Designing a minibinder against a DUF2147 domain protein

The starting design is a helical minibinder of 68 residues, set against a DUF2147 domain-containing protein from Gammaproteobacteria. All structures and binding outcomes here are computer predictions, not measurements.

Target: MKNLLVPFLILFSSWSYGQEYIGQWTVDRIAASAISNMSEDEANKFLSLAISYEDGKATVGTDTCSEVSYQTEMFNERDLHSYHRVFFSDLGIENLESVENIEIFCGGKPWRVFGSFVIQAGTKIFLSYSGYIYELAKKNT

Starting binder: SLAEVREFLAKLSFQLYEAAQRLIFKFKRRGGSDFDRLREELRFYFNEDQIEFILDNVQAFIEYFFGN

The two are predicted to dock like this:
Amino acid sequence: MKNLLVPFLILFSSWSYGQEYIGQWTVDRIAASAISNMSEDEANKFLSLAISYEDGKATVGTDTCSEVSYQTEMFNERDLHSYHRVFFSDLGIENLESVENIEIFCGGKPWRVFGSFVIQAGTKIFLSYSGYIYELAKKNT
Amino acid sequence: SLAEVREFLAKLSFQLYEAAQRLIFKFKRRGGSDFDRLREELRFYFNEDQIEFILDNVQAFIEYFFGN
Repeated sequence: MKNLLVPFLILFSSWSYGQEYIGQWTVDRIAASAISNMSEDEANKFLSLAISYEDGKATVGTDTCSEVSYQTEMFNERDLHSYHRVFFSDLGIENLESVENIEIFCGGKPWRVFGSFVIQAGTKIFLSYSGYIYELAKKNT
Repeated sequence: SLAEVREFLAKLSFQLYEAAQRLIFKFKRRGGSDFDRLREELRFYFNEDQIEFILDNVQAFIEYFFGN
């Protein structure tokens, strides 16, 4: 017999989806590029960089913010293109209706480092920097 | 005017160009009337003369970045 456990589990799962970008990552690949003042050789130097996003703290390579805040906003494809200059097809996420756009602030100010502009597309995490979109890989997975 | 906006943007670093585009996007998304918030956001990136120019020409910036 179906019972209260199924509805309860579904509600709990819904509350678990909000912050998939929290964790330990490495920069895996360049997923897309647009107009940039950064050469491909310069862009490749961020590959394999270690990144950590935590509650209240973030680290991107050697750059650390001990008073981080994350501002999130839901973007449809038009918003993504207006803000990051890419389409869902450029990222292989055509199955989605929307993504979460995350901006990272340090001490209440824009954090001007690599990895400050995050795109959460379901379980996939991308970064936008200088006209390049990078995909992250979860550490130890 | 669009010509003045283009000239203003041509003098910016790419990072400042992106900041302008992103803040104008947010301003437009919020309904296109919260000038106080846009001014506060612009202070992280621009000096007062640049801020006044952007605020005085907001519609031209919207047209340049996101117009037809």

The binder's second helix supplies most of the interface. Its Phe14 rests on target Ile35, Ser36, Asn37 and Ser130. Binder Gln21, Arg22 and Phe25 gather around target Ser82 and Tyr83, while binder Lys26 and Arg29 pair with nearby carboxylates. From the third helix, Phe44 and Tyr45 meet the target loop around Pro110, and from the fourth, Phe66 touches target Ser82. Each round makes one or two swaps in the best binder so far, the incumbent.

Round 1. The binder bearing Glu18Tyr is predicted to underperform the incumbent. The glutamate, on the second helix, only grazes target Ser130 and Gly131. Tyrosine lies against both and hydrogen-bonds to the backbone of target Ile35, but binder Phe14 loses contact with target Ser130. The ring may be crowding its neighbour, and added contacts need not mean a better fit.

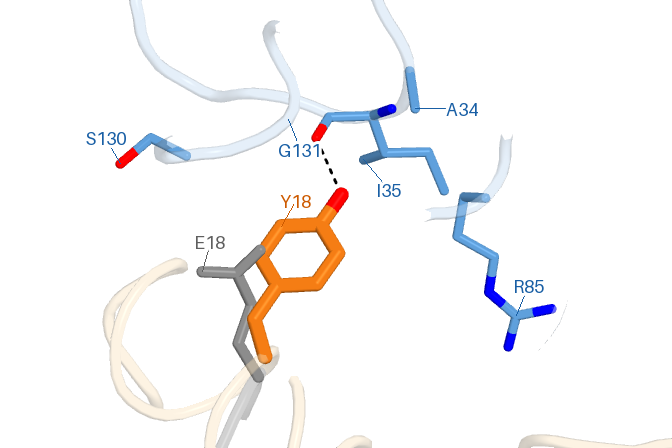
Glu18Tyr near target Ile35, Ser130 and Gly131, with the old side chain gray, the new one orange and target residues blue. These views use one predicted model apiece and draw its polar contacts as dashes; some don't hold up in repeat predictions, and the text doesn't count them.

Round 2. If Gln15Glu is engineered into this binder, the target is expected to find it a far tighter partner. Glutamine merely brushes target Tyr129, whereas glutamate forms a salt bridge with target Arg112. Binder Gln21 also gains a hydrogen bond to target Arg85. Adding a complementary charge with almost no change in shape probably explains the gain. This variant becomes the incumbent.

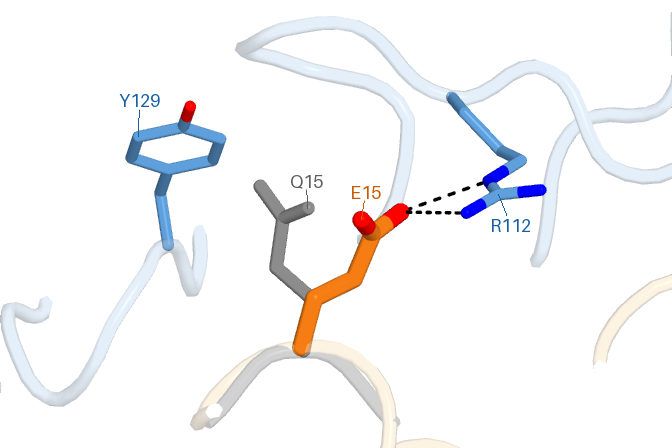
Gln15Glu with target Arg112 and Tyr129.

Round 3. Next comes Glu18Gln with Phe25Leu, and the predicted verdict is a severely impaired binder. No reliable bound structure emerges. Binder Glu18 makes little contact, while Phe25 lies against target Phe75, Asp79, Ser82 and Tyr83. Losing that broad ring is a plausible cause, but the two swaps cannot be separated.

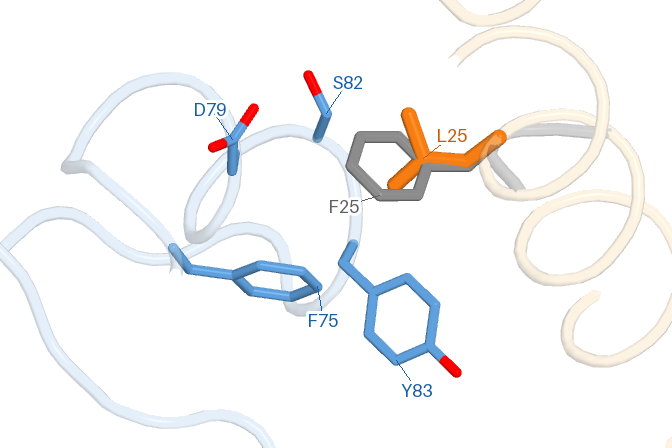
Phe25Leu overlaid on the earlier pose, with target Phe75, Asp79, Ser82 and Tyr83.

Round 4. Judged against the incumbent, Lys26Gln confers greatly diminished predicted binding. The lysine lies along target Tyr83 and forms a salt bridge with target Glu103; with glutamine, the binder's placement becomes uncertain. The swap removes the charge and also shortens the hydrocarbon stretch available to the ring, so it does not single out the salt bridge.

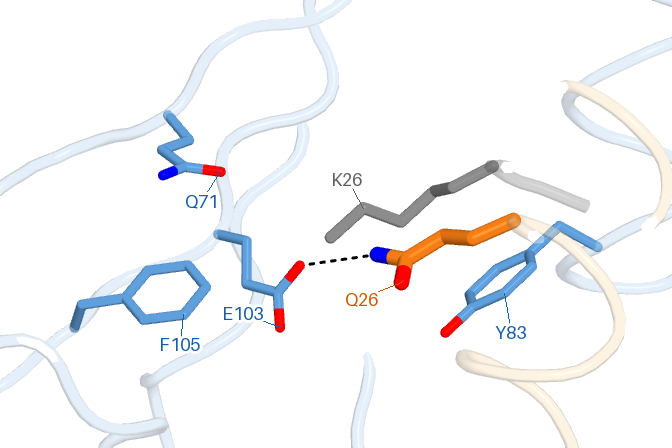
Lys26Gln with target Tyr83, Glu103 and Phe105.

Round 5. The predicted affinity conferred by Arg22His about equals that of the incumbent, which stays. Both side chains sit against target Tyr83 and Phe117. Histidine trades a hydrogen bond to target Ser128 for one to the Tyr83 backbone, suggesting that another flat, polar group can fill this role.

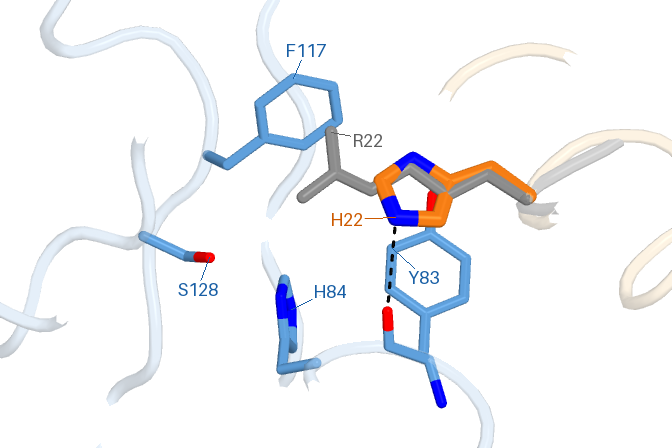
Arg22His with target Tyr83, His84, Phe117 and Ser128.

Round 6. The binder bearing Gln21Leu and Arg29Lys is predicted to perform like the incumbent, and neither swap is kept. Leucine gives up hydrogen bonds to target Arg85 and the Ser82 backbone. Lysine preserves the salt bridge to target Asp79 and the bond to the Met74 backbone, but drops the bridge to Glu73. The lost bonds appear dispensable in this combination.

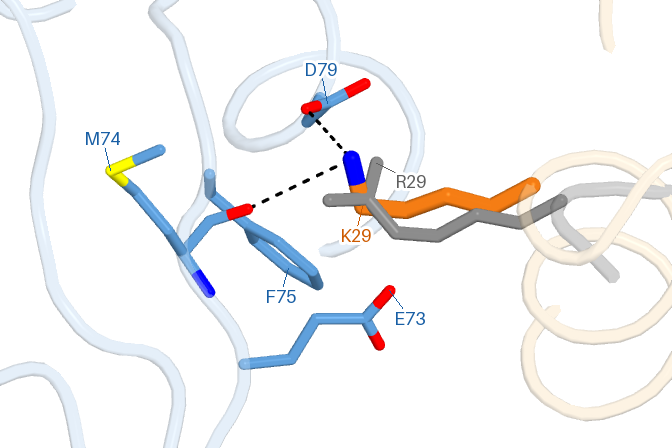
Arg29Lys with target Glu73, Met74, Phe75 and Asp79.

Round 7. With Glu15Asp engineered in, the target is expected to find the binder a looser partner. The salt bridge to target Arg112 survives, so the contacts alone do not explain the decline. Aspartate is one carbon shorter and less suited to a helix, and either difference could matter.

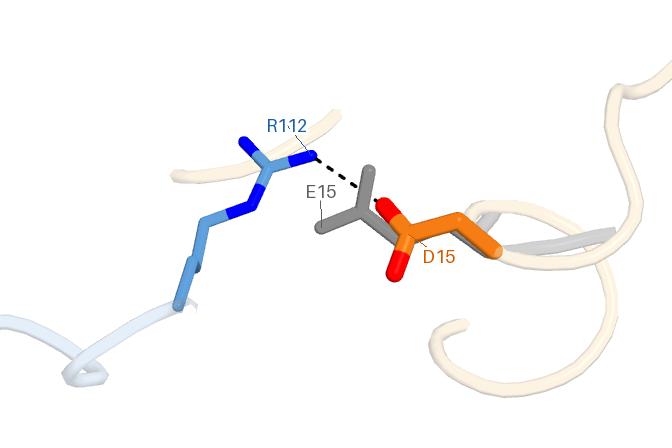
Glu15Asp with target Arg112.

Round 8. For Arg29Lys alone, the computed verdict is an equivalent binder, and arginine stays. Here lysine bridges both target Glu73 and Asp79 and lies against Phe75, though the hydrogen bond to the Met74 backbone goes. Either long, positive side chain seems to suit this acidic patch.

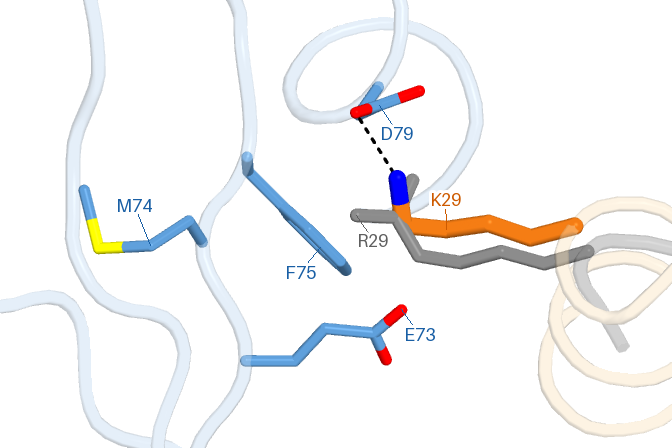
Arg29Lys on its own, with target Glu73, Phe75 and Asp79.

Round 9. Judged against the incumbent, Gln21Thr with Phe25Tyr confers no real change in predicted binding, and the pair is set aside. Threonine loses the hydrogen bonds to target Ser82 and Arg85. Tyrosine gains one to target Asp79 and stays against Ser82, but leaves Phe75 and Tyr83. The pair is tolerated, although gains and losses could be cancelling.

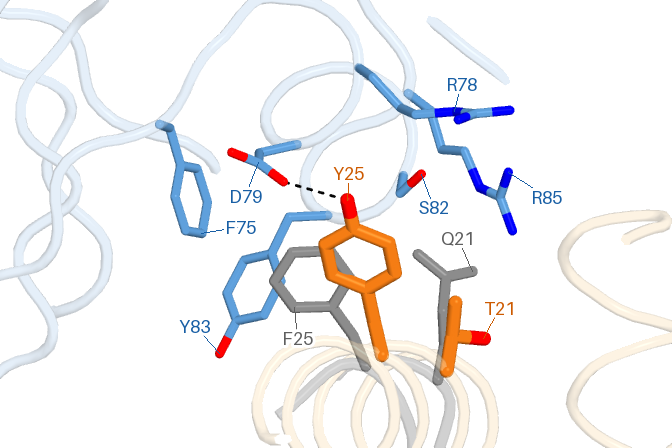
Phe25Tyr and Gln21Thr with target Phe75, Asp79, Ser82, Tyr83 and Arg85.

Round 10. The modelled affinity conferred by Asn68Glu roughly matches the incumbent's, so the incumbent stands. This is the binder's last residue, and neither side chain holds a lasting contact with the target. The added charge has no evident partner.

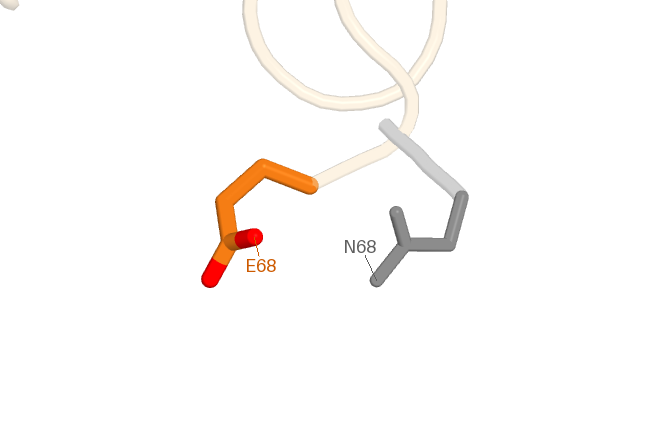
Asn68Glu, with the old binder overlaid on the new pose and no target residue close enough to draw.

Round 11. The binder bearing Lys26Leu and Asn68Glu is predicted to outperform the incumbent. Leucine keeps the contact with target Tyr83 and gives up the salt bridge to Glu103, while binder Arg22 gains hydrogen bonds to target His84 and the Tyr83 backbone. Binder Glu68 remains out of contact and made no difference alone, so leucine probably deserves the credit. Read alongside Lys26Gln, this suggests that nonpolar contact matters more here than charge. Both swaps enter the new incumbent.

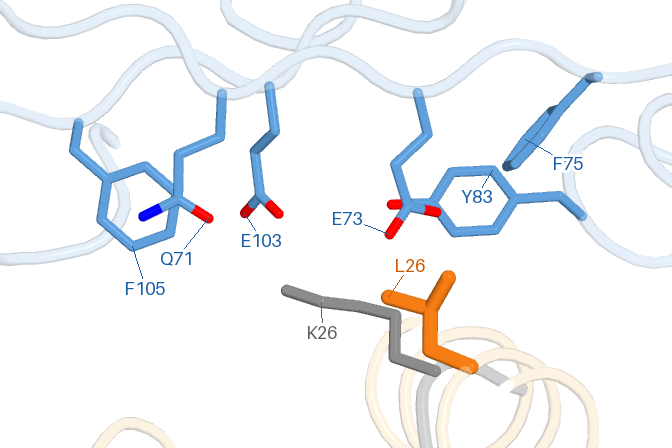
Lys26Leu with target Phe75, Tyr83, Glu103 and Phe105.

Round 12. If Arg29Tyr and Phe66Met are introduced, the target is expected to find the binder a much looser partner. Tyrosine still lies against target Phe75 but cannot form salt bridges to Glu73 and Asp79, although binder Arg30 picks up Glu73. Methionine loses the contact with target Ser82, and binder Arg22 loses its newly gained hydrogen bonds. Either swap could be responsible.

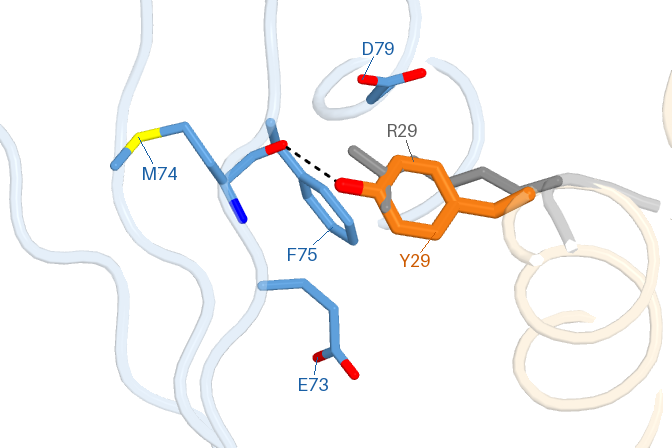
Arg29Tyr with target Glu73, Met74, Phe75 and Asp79.

Round 13. For Phe65Met, the predicted verdict is an equivalent binder, and the swap is not kept. This fourth-helix residue hydrogen-bonds to target Arg85 through its own backbone, both before and after. That probably explains why the side chain can change.

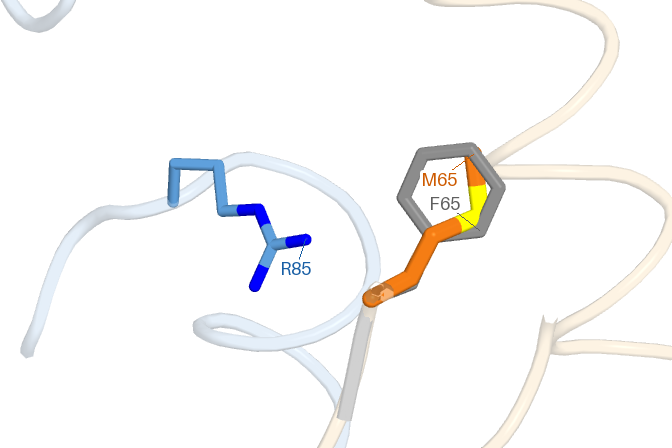
Phe65Met with target Arg85.

Round 14. Judged against the incumbent, Gln21Glu with Arg30Glu confers sharply diminished predicted binding, with no dependable docking arrangement. Binder Gln21 hydrogen-bonds to target Arg85 and the backbones of Ser82 and Tyr83, where a carboxylate could not act as a donor. Binder Arg30 just reaches target Glu73, which might repel a glutamate. Neither explanation is tested separately.

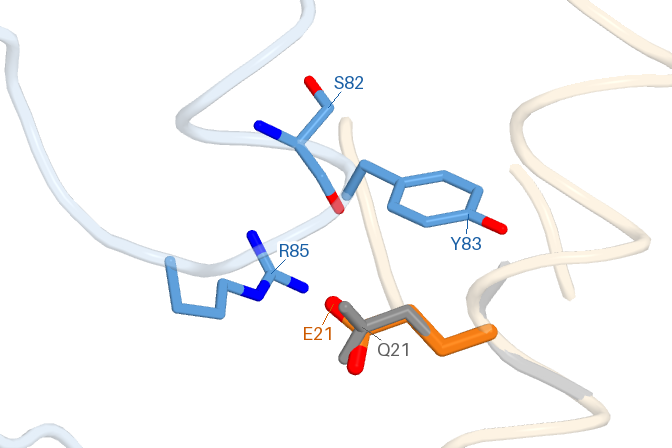
Gln21Glu overlaid on the earlier pose, with target Ser82, Tyr83 and Arg85.

Round 15. The predicted affinity conferred by Leu26Phe trails far behind the incumbent's. Leucine fits against target Tyr83, but the phenylalanine variant has no trustworthy placement. Being hydrophobic is evidently not enough, and the rigid ring may be too bulky for this spot.

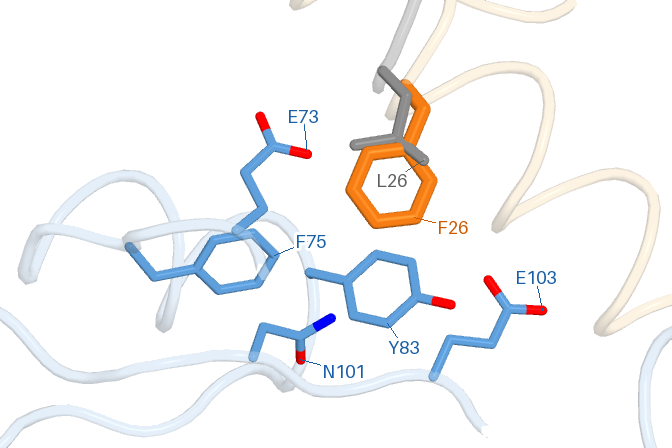
Leu26Phe with target Phe75, Tyr83 and Glu103.

Round 16. The binder bearing Glu15Trp and Arg22Phe is predicted to fall far short of the incumbent, and how it would sit is unclear. Tryptophan cannot make the salt bridge to target Arg112, and phenylalanine cannot make the side-chain hydrogen bonds to target Tyr83, His84 and Ser128. Both polar sites are lost together, so their shares are unknown.

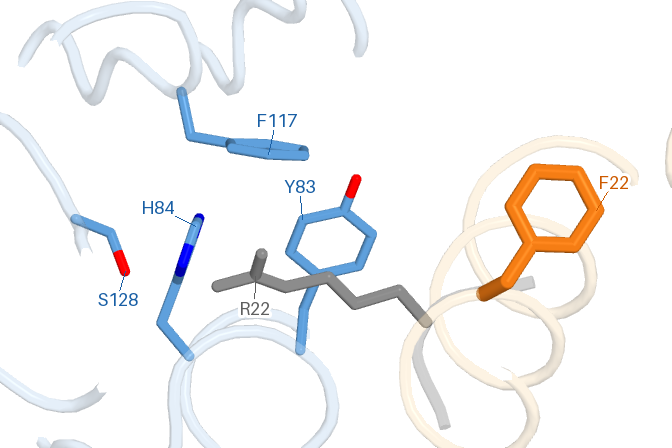
Arg22Phe overlaid on the earlier pose, with target Tyr83, His84, Phe117 and Ser128.

Round 17. With Phe25Gln and Arg30Glu engineered in, the target is expected to find the binder a far looser partner. No convincing complex is modelled. Glutamine removes the ring beside target Phe75 and Tyr83, while glutamate puts a negative charge near target Glu73. Either could do the damage.

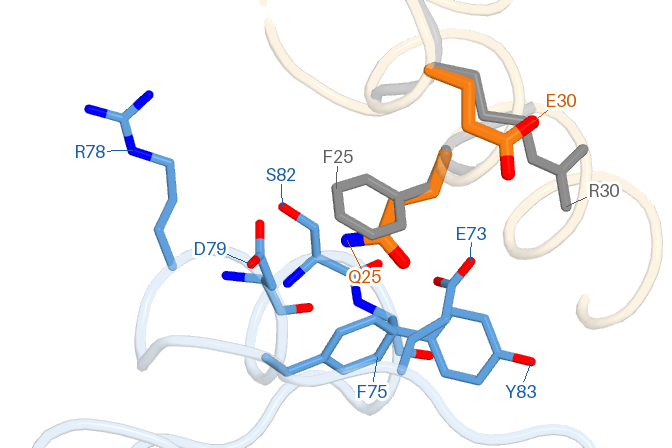
Phe25Gln and Arg30Glu overlaid on the earlier pose, with target Glu73, Phe75, Asp79 and Tyr83.

Round 18. For Arg30Pro, the computed verdict is a badly impaired binder, with no well-defined position on the target. The arginine's slight contact with target Glu73 hardly accounts for this. Proline lacks the backbone hydrogen that a helix needs, so it may distort the binder's main contact helix.

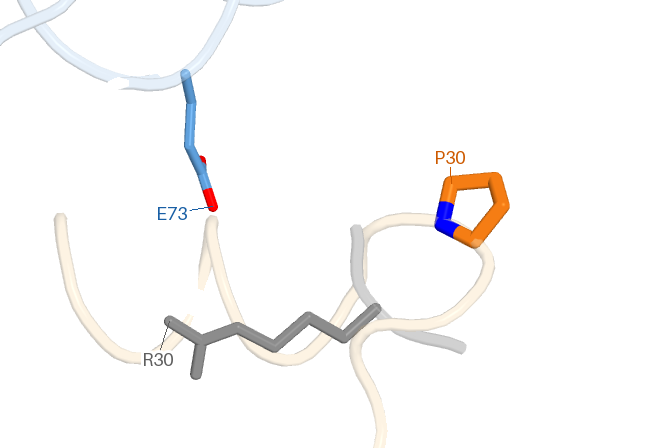
Arg30Pro overlaid on the earlier pose, with target Glu73.

Round 19. Judged against the incumbent, Phe44Leu confers much weaker predicted binding, and the bound arrangement is uncertain. The phenylalanine covers target Lys109 and Pro110, and its backbone hydrogen-bonds to Arg112. Aromatic rings stack well on proline, and the smaller leucine probably cannot supply that surface.

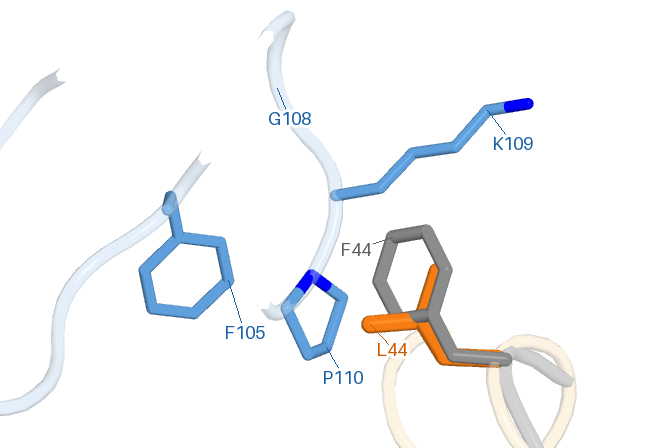
Phe44Leu overlaid on the earlier pose, with target Phe105, Lys109 and Pro110.

The best design overall comes from round 11 and carries Gln15Glu, Lys26Leu and Asn68Glu. It is predicted to bind far better than the start, through a confidently modelled interface.

Final binder: SLAEVREFLAKLSFELYEAAQRLIFLFKRRGGSDFDRLREELRFYFNEDQIEFILDNVQAFIEYFFGE

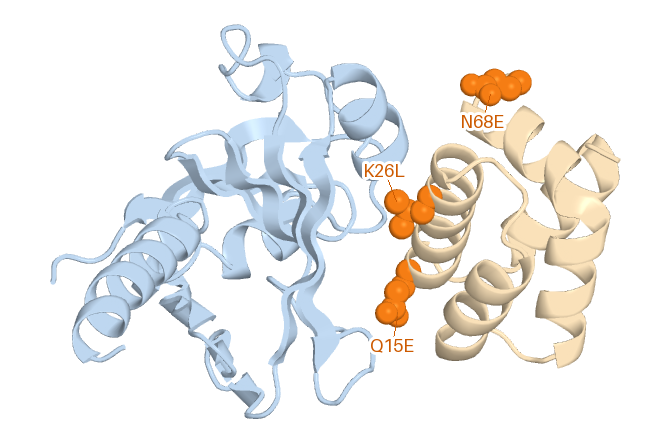
The whole final complex, with the target pale blue, the binder pale orange and the side chains that differ from the start as orange spheres.

For this target, the predictions favor glutamate at binder position 15 facing target Arg112, leucine at 26 against target Tyr83, and phenylalanine at 44 over target Pro110. Position 22 accepts arginine or histidine beside target Tyr83 and Phe117, and position 29 accepts arginine or lysine between target Glu73 and Asp79. An aromatic ring at 25 looks prudent, though that evidence comes only from paired swaps. Binder Phe14, Tyr45 and Phe66 also line the interface but are never changed alone, while positions 21, 65 and 68 allow some variation.

The predictions argue against aspartate at 15, tyrosine at 18, glutamine or phenylalanine at 26, proline at 30 and leucine at 44. Glutamate at 30 is also suspect, although it is only tried alongside other swaps.